User: The target is a DUF1080 domain-containing protein from Nitrososphaerota.

Target sequence: MILTINNDDGFVNLFDGRDQEGWCMAGPGRFQIIKQERALESEDGMGLLWYTKKKYNDFILKIDWKVKRKNDNSGVFVRFSDPGNDPWIAVNTGYEIQIDDLALPEGRPVHKTGAIYGLAAPVTLASKPVGEWNTFEIKAIDQNYTVILNNKKVIPSFFGNRLTKGYIGIQNHDVDSHVSFKNIRIREL

Starting nanobody, numbered sequentially along its chain: QVQLQESGGGLVQAGGSLRLSCAASGRTFRNSTMGWFRQAPGKEREFVATINGYRGDTYYTDSVKGRFTISRDNAKNTVYLQMNSLKPDDTAVYYCAAGNPWYYYLNVESKASYWGQGTQVTVSS

Structure prediction before any mutation:
């Protein structure tokens, strides 16, 4: 028996590296399985890969991600309404935790990695170098959001005003971005 | 880097037609949300038309609705503005703009990440 699994715990894997069971695309593009890394990698964007099996209220979400280029763009959407085939539902009803180290062309802090997109800038930048795995920990309790990147609290507290129960998804941003995700796990609170 | 180059402007008589083109280089805009803006002498630049990348939904400012049509050709990485029934009030420099594919419409300047240099359209009475 592995105590770290039990004791960390109440975390449920939403993606275990084998397949996309329980996930659907809204919009074009796809994610492909990279078997060697047990990861999903974005391709041919724009779209949203979202977990269809359950809505989440209060939670801690942990997700590992990696970019191939400094200007790759992606994000993690939380607490959005059922998008059907319309990825803009996630934009309009939920929050996005941003992956974009450069945020070209203007480099605005509210558009950089760790931001709650357009709403809260990270207090520090904590991305690892290109090609290395990063870990987000995203906590949502009522309207209070905390974002931790690589064990650094980049958003200590943000108070939202949108849904407190909804879906989880990952962004396929554009045709040129290739961002990998693995170890997608969530603990309900 | 992204560059947008407009073409197709010129002098035309009222009631005539022009087709503007906006060719993008440096990257594909297959899913990007695109728009046209214009600036008449002594006026602020204003929104004209937009088309999103995913579904090709369009939106127009009221003064051009029914006369202008925005379209895109992803194979040529080009956006078009077909302008019919032109009026002297349509005289302006027309700018192509590109934005984040995650904007449903590119209908305000602040959503635009890239701009072309502009092409002059002059409509004589």
């Amino acid at each position: 028996m592995i105590l770290t699994i039990n004791n960390d715990d109440g975390f449920v894997n939403l993606f275990d590296g084998r397949d996309q069971e329980g996930w659907c695309m809204a919009g074009p593009g796809r994610f492909q399985i990279i078997k060697q890394e047990r990861a999903l990698e974005s391709e041919d964007g724009m779209g949203l890969l979202w977990y269809t099996k359950k809505k989440y209220n209060d939670f801690i979400l942990k997700i590992d991600w990696k970019v191939k280029r400094k200007n790759d763009n992606s994000g993690v959407f939380v607490r959005f309404s059922d998008p059907g085939n319309d990825p803009w539902i996630a934009v309009n009803t939920g929050y996005e935790i941003q992956i974009d180290d450069l945020a070209l062309p203007e480099g605005r802090p509210v558009h950089k990695t760790g931001a709650i997109y357009g709403l809260a800038a990270p207090v520090t930048l904590a991305s690892k170098p290109v090609g290395e795995w990063n870990t987000f920990e995203i906590k949502a309790i009522d309207q209070n959001y905390t974002v931790i990147l690589n064990n650094k609290k980049v958003i200590p507290s943000f108070f939202g005003n949108r849904l407190t129960k909804g879906y989880i998804g990952i962004q396929n941003h554009d045709v040129d971005s290739h961002v990998s995700f693995k170890n997608i796990r969530i603990r309900e609170l | 880097q992204v560059q947008l180059q407009e073409s197709g402007g010129g002098l035309v008589q009222a009631g005539g037609s022009l087709r503007l083109s906006c060719a993008a280089s440096g990257r594909t805009f297959r899913n990007s949300t695109m728009g046209w803006f214009r600036q008449a002498p002594g006026k602020e630049r204003e929104f004209v038309a937009t088309i999103n990348g995913y579904r090709g939904d369009t939106y127009y400012t009221d003064s051009v609705k029914g006369r202008f049509t925005i379209s895109r050709d992803n194979a040529k990485n080009t956006v078009y503005l077909q302008m019919n029934s032109l009026k002297p009030d349509d005289t302006a420099v027309y700018y192509c703009a590109a934005g984040n594919p995650w904007y449903y419409y590119l209908n305000v300047e602040s959503k635009a990440s890239y701009w072309g240099q502009g092409t002059q359209v002059t409509v004589s009475s």

Expert: Nothing here is measured in a lab: the structures are computed, and each outcome reflects how a predicted interface scores.

User: What happens when the binder changes Arg55 to Tyr in CDR2, with Pro101 to Trp and Ser113 to Phe in CDR3?

Expert: This design scores far below the starting nanobody, which remains the parent. Originally, Arg55 forms a salt bridge with target Asp86, Pro101 rests against target Met46 and His173, and Ser113 meets target Pro105. The aromatic replacements may be too bulky, but the variant has no reliable placement to confirm that.

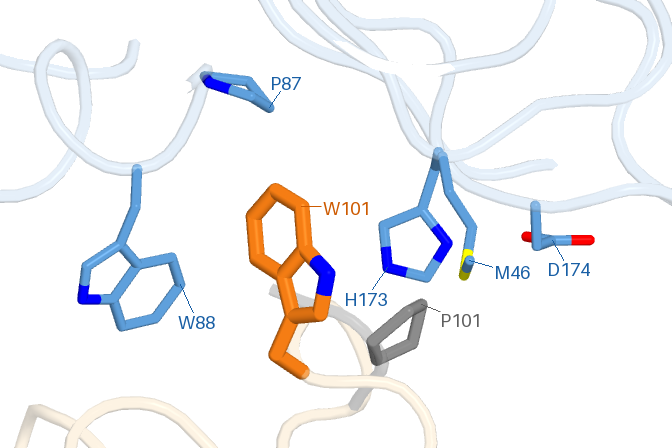
Pro101 to Trp near target Met46, Trp88 and His173, with the old side chain gray, the new one orange and target residues blue. These views use one predicted model apiece and draw its polar contacts as dashes; the text goes by what most predictions agree on, which may be fewer bonds.

User: What about Trp102 to Phe, Tyr104 to Gly and Val108 to Thr, all in CDR3?

Expert: The score falls far below the parent's. Trp102 normally nestles among target Met46, Gly47, Leu48, Phe77, Pro87, Val91, Gln171 and His173. Tyr104 lies against target Trp88, while Val108 has no consistent partner. The new pose is uncertain, though smaller side chains plausibly leave this largely hydrophobic surface underfilled.

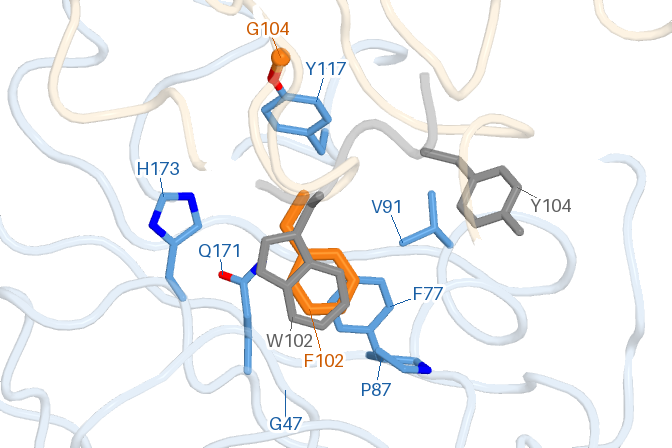
Trp102 to Phe and Tyr104 to Gly, with target Phe77, Pro87, Val91 and His173.

User: And Thr28 to Asn and Asn31 to Asp in CDR1, with Ser113 to Asp?

Expert: This scores above the parent and replaces it. Positions 28 and 113 keep their respective contacts with target Val175 and Pro105. Asp31 trades a hydrogen bond to the target's Gly45 backbone for bonds to the Met46 and Val175 backbones, and adds contact with target Asp174. Binder Arg30 also gains a bond to the target's Asp44 backbone. A carboxylate suits backbone NH groups, which may anchor CDR1 better, although no change is isolated.

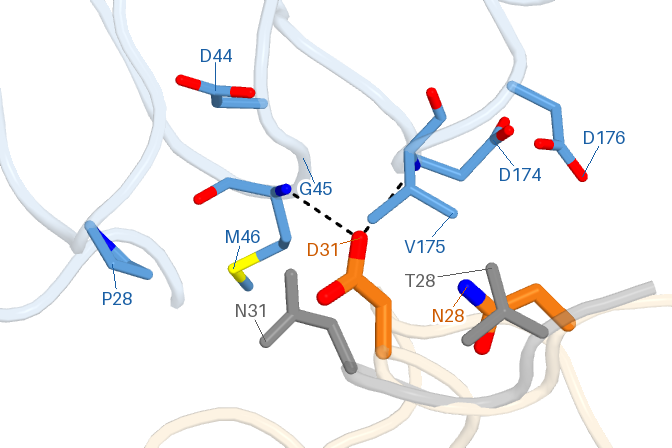
Asn31 to Asp and Thr28 to Asn, with target Gly45, Met46, Asp174 and Val175.

User: How do Asn28 to Gln and Asp113 to Val fare?

Expert: They score far below the new parent, with no dependable pose. Gln lengthens the side chain beside target Val175, and Val removes a charge beside target Pro105. Those modest contacts do not explain so large a drop.

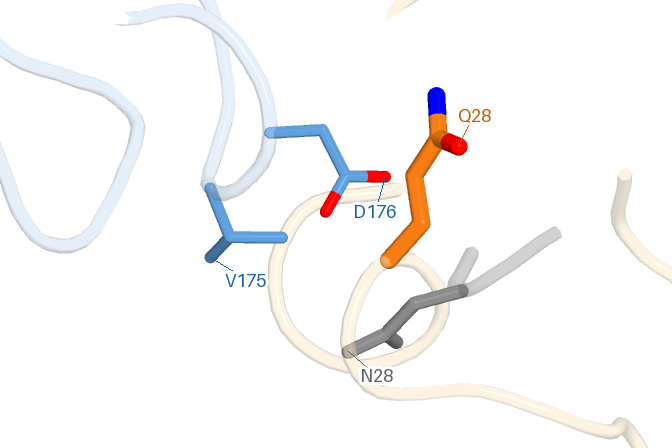
Asn28 to Gln beside target Val175 and Asp176.

User: What about Arg30 to Tyr in CDR1 and Tyr54 to Ser in CDR2?

Expert: That pair lands far below the parent. Arg30 ordinarily bonds to the target's Asp44 backbone, while Tyr54 covers target Gly27, Pro28 and Trp88 and hydrogen-bonds to Asn85. The new contacts are unresolved, but serine is probably too small to cover that patch, and tyrosine may not reproduce arginine's bond.

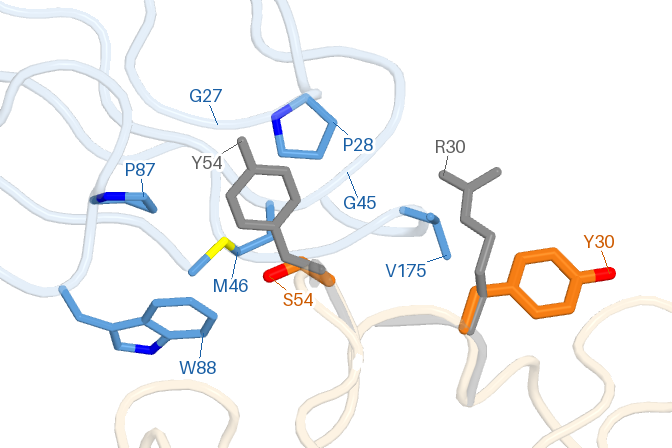
Tyr54 to Ser and Arg30 to Tyr, overlaid on the parent's pose near target Pro28, Trp88 and Val175.

User: And Arg27 to Lys in CDR1 with Tyr103 to Gln in CDR3?

Expert: The design scores below the parent. Position 27 only grazes the target with either residue. Gln103 loses tyrosine's hydrogen bond to target Tyr117 and merely brushes target Trp88. CDR2 also loses contacts, including Arg55's salt bridge, suggesting an effect beyond the changed sites.

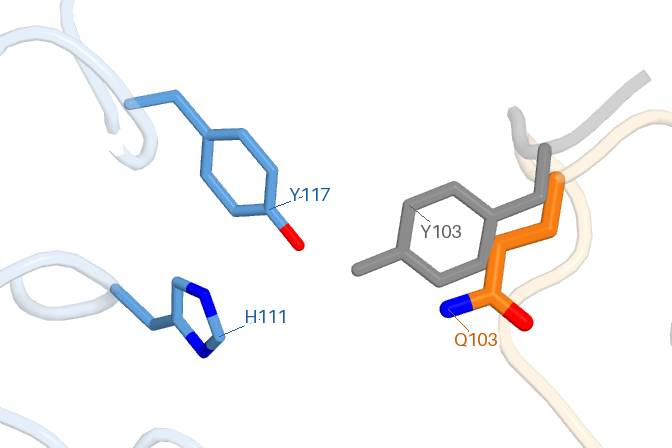
Tyr103 to Gln near target His111 and Tyr117.

User: What do Arg55 to Gln and Pro101 to Val do?

Expert: They put the score far below the parent's. Neutral Gln55 gives up the salt bridge to target Asp86 and contact with Trp88. Val101 still meets target Met46 and His173, but neighboring Trp102 loses target Leu48. Either the missing charge or the loss of proline's backbone constraint could be responsible.

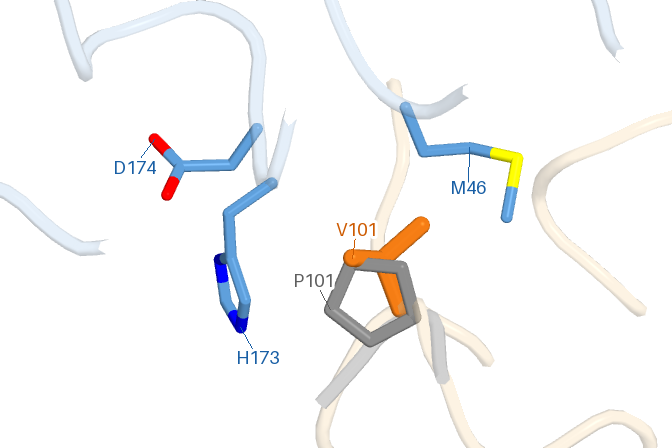
Pro101 to Val with target Met46, His173 and Asp174.

User: How about Arg30 to Gly, Tyr54 to Trp and Asn100 to Gly?

Expert: Together they score far below the parent, and the binder's placement is unclear. The glycines remove Arg30's bond to target Asp44 and, in CDR3, Asn100's bond to target Tyr117, and may loosen both loops. The effect of a larger ring at 54 cannot be separated from theirs.

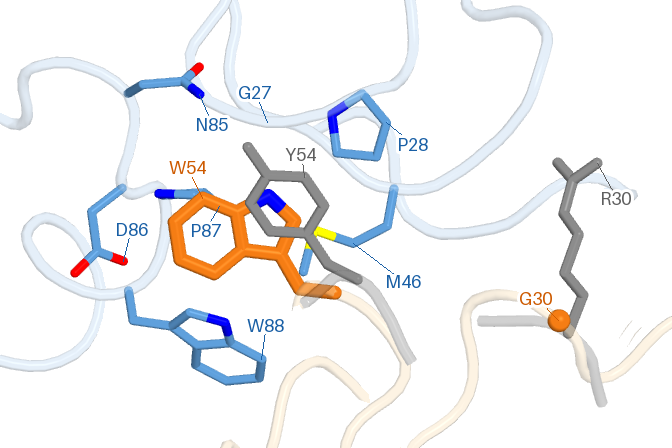
Tyr54 to Trp and Arg30 to Gly, with target Pro28, Met46, Asn85 and Trp88.

User: And Pro101 to Lys with Tyr104 to Ile?

Expert: This also scores far below the parent. No trustworthy pose emerges, but a long, charged lysine may fit poorly in proline's place against target Met46 and His173. Branched isoleucine may also cover target Trp88 less well than tyrosine.

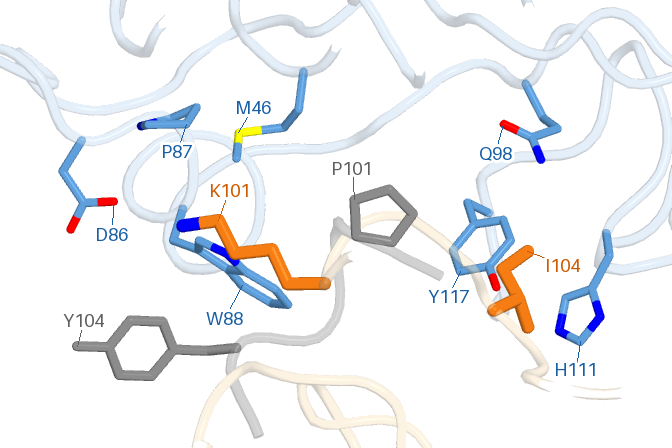
Pro101 to Lys and Tyr104 to Ile, with target Met46, Asp86 and Trp88.

User: What about reverting Asp31 to Asn while changing Trp102 to Phe?

Expert: The result is a score far below the parent's, without a settled pose. The reversion may undo Asp31's bonds to the target backbone. Phe is smaller than Trp and lacks the ring NH that can bond to the target's His173 backbone, so aromatic character alone may be insufficient.

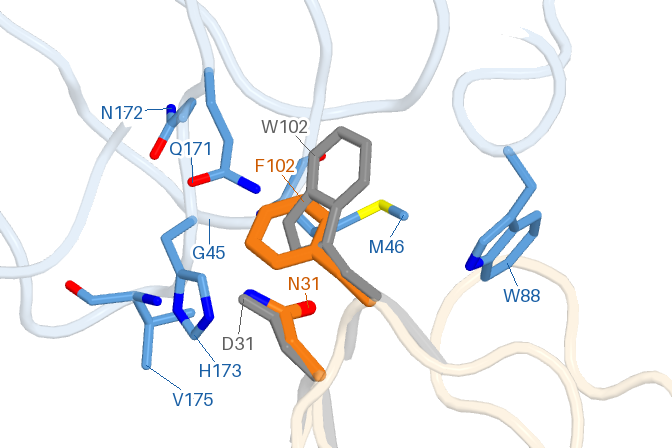
Trp102 to Phe and Asp31 to Asn, overlaid on the parent's pose near target Met46, His173 and Val175.

User: How do Tyr54 to Val, Pro101 to Glu and Ser110 to Asp fare?

Expert: They score far below the parent, leaving the new contacts uncertain. Val removes the ring against target Pro28 and Trp88, and Glu brings charge to the site beside target Met46. Both seem likelier causes than replacing Ser110, a CDR3 residue that only skims target Arg108.

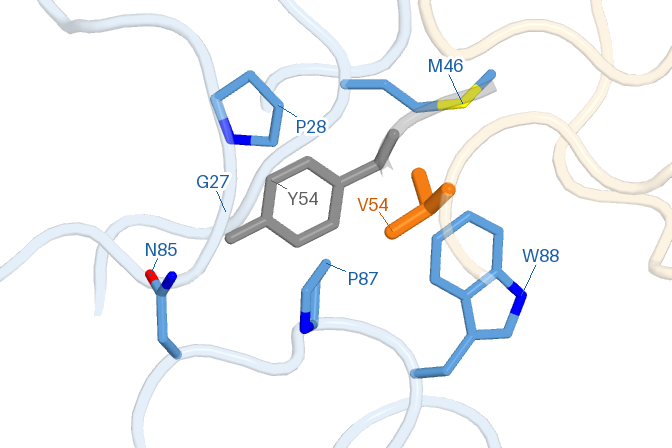
Tyr54 to Val near target Gly27, Pro28, Asn85 and Trp88.

User: And Asp31 to Asn, Trp102 to Phe and Asp113 to Ser?

Expert: Again the score is far below the parent's, with no reliable placement. Restoring serine beside target Pro105 does not rescue the other two changes, which plausibly still cost hydrogen bonds and pocket filling.

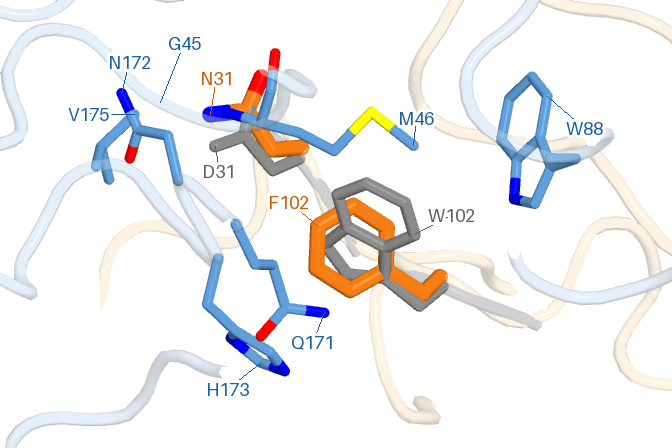
Trp102 to Phe and Asp31 to Asn, placed on the parent's pose beside target Gly45, Gln171 and His173.

User: What about Tyr54 to Phe, Trp102 to Asp and Tyr104 to Ala?

Expert: This design scores far below the parent. Phe lacks the hydroxyl that bonds to target Asn85, Ala offers little to cover target Trp88, and Asp would put a charge in Trp102's largely hydrophobic pocket. Each could hurt, but the pose is too uncertain to tell.

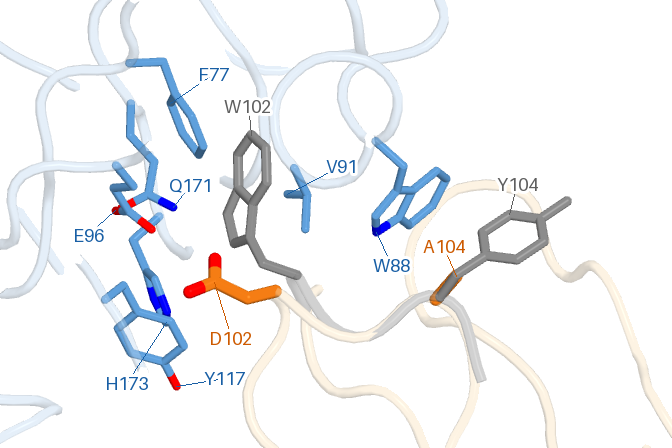
Trp102 to Asp and Tyr104 to Ala, overlaid on the parent's pose near target Phe77, Trp88 and Val91.

User: And Tyr54 to Trp with Tyr104 to Arg?

Expert: The pair scores above the parent, and both changes carry forward. Trp54 gives up the hydrogen bonds to target Asn85 but spreads across Gly27, Pro28, Asn85, Pro87 and Trp88. Arg104 keeps contact with target Trp88 and adds a salt bridge to Asp86. Elsewhere, binder Arg30 gains a bond to the target backbone at Gly45, while Asp31 loses its bond at Met46. Broader packing and charge pairing may both help. Since Trp54 also appears in the unsuccessful design with two glycines, its accompanying changes evidently matter.

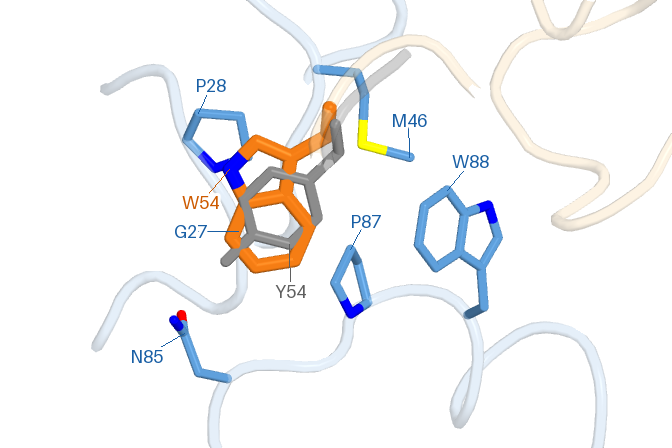
Tyr54 to Trp with target Gly27, Pro28, Asn85, Pro87 and Trp88.

User: What do Pro101 to Phe and Asp113 to Leu do?

Expert: They score far below this new parent. Leu113 still touches target Pro105. Phe101 keeps target Met46 and reaches Pro28, Pro87 and Trp88, but leaves His173. Meanwhile, binder Arg30 and Asp31 lose their bonds to target Gly45 and Val175, respectively, so the ring may gain contacts at CDR1's expense.

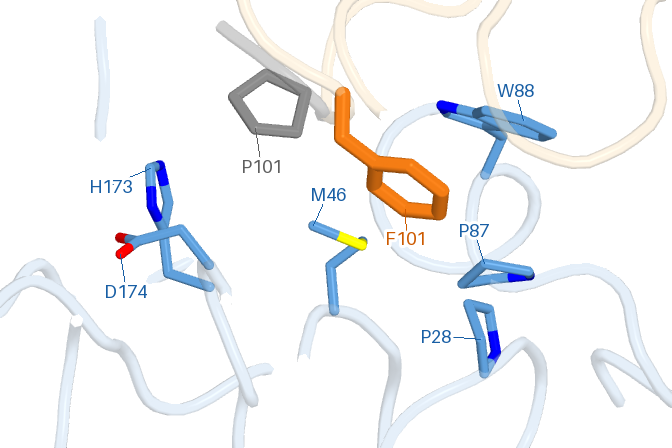
Pro101 to Phe among target Pro28, Met46, Trp88 and His173.

User: Which design is best overall, and what does this target want?

Expert: The best carries Thr28 to Asn, Asn31 to Asp, Tyr54 to Trp, Tyr104 to Arg and Ser113 to Asp. It scores above the start, with a moderately confident predicted interface.

Its sequence: QVQLQESGGGLVQAGGSLRLSCAASGRNFRDSTMGWFRQAPGKEREFVATINGWRGDTYYTDSVKGRFTISRDNAKNTVYLQMNSLKPDDTAVYYCAAGNPWYRYLNVESKADYWGQGTQVTVSS

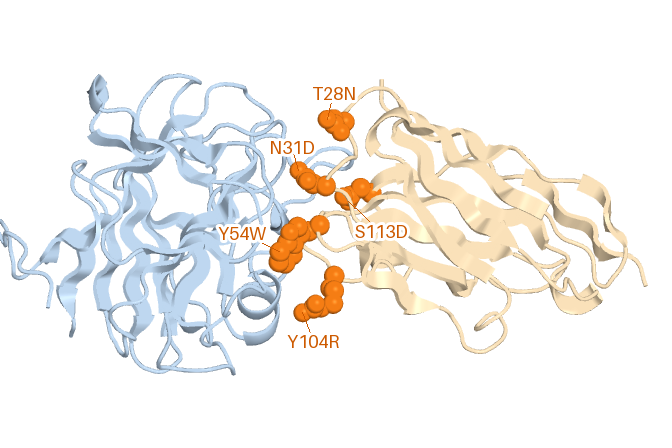
The final complex, with the target pale blue, the binder pale orange and side chains that differ from the start as orange spheres.

The predictions favor a binder with Trp102 filling the hydrophobic pocket and compact Pro101 beside it. Around target Trp88, they favor a broad aromatic at binder position 54 paired with Arg104, which reaches target Asp86. Hydrogen bonds complete the interface: Arg30 and Asp31 engage the target backbone, while Asn100 and Tyr103 engage target Tyr117.

Because the changes come in groups, individual preferences remain inferences. The predictions argue against replacing Pro101, shrinking 54 or 102, stripping those hydrogen-bonding side chains, or making 113 hydrophobic.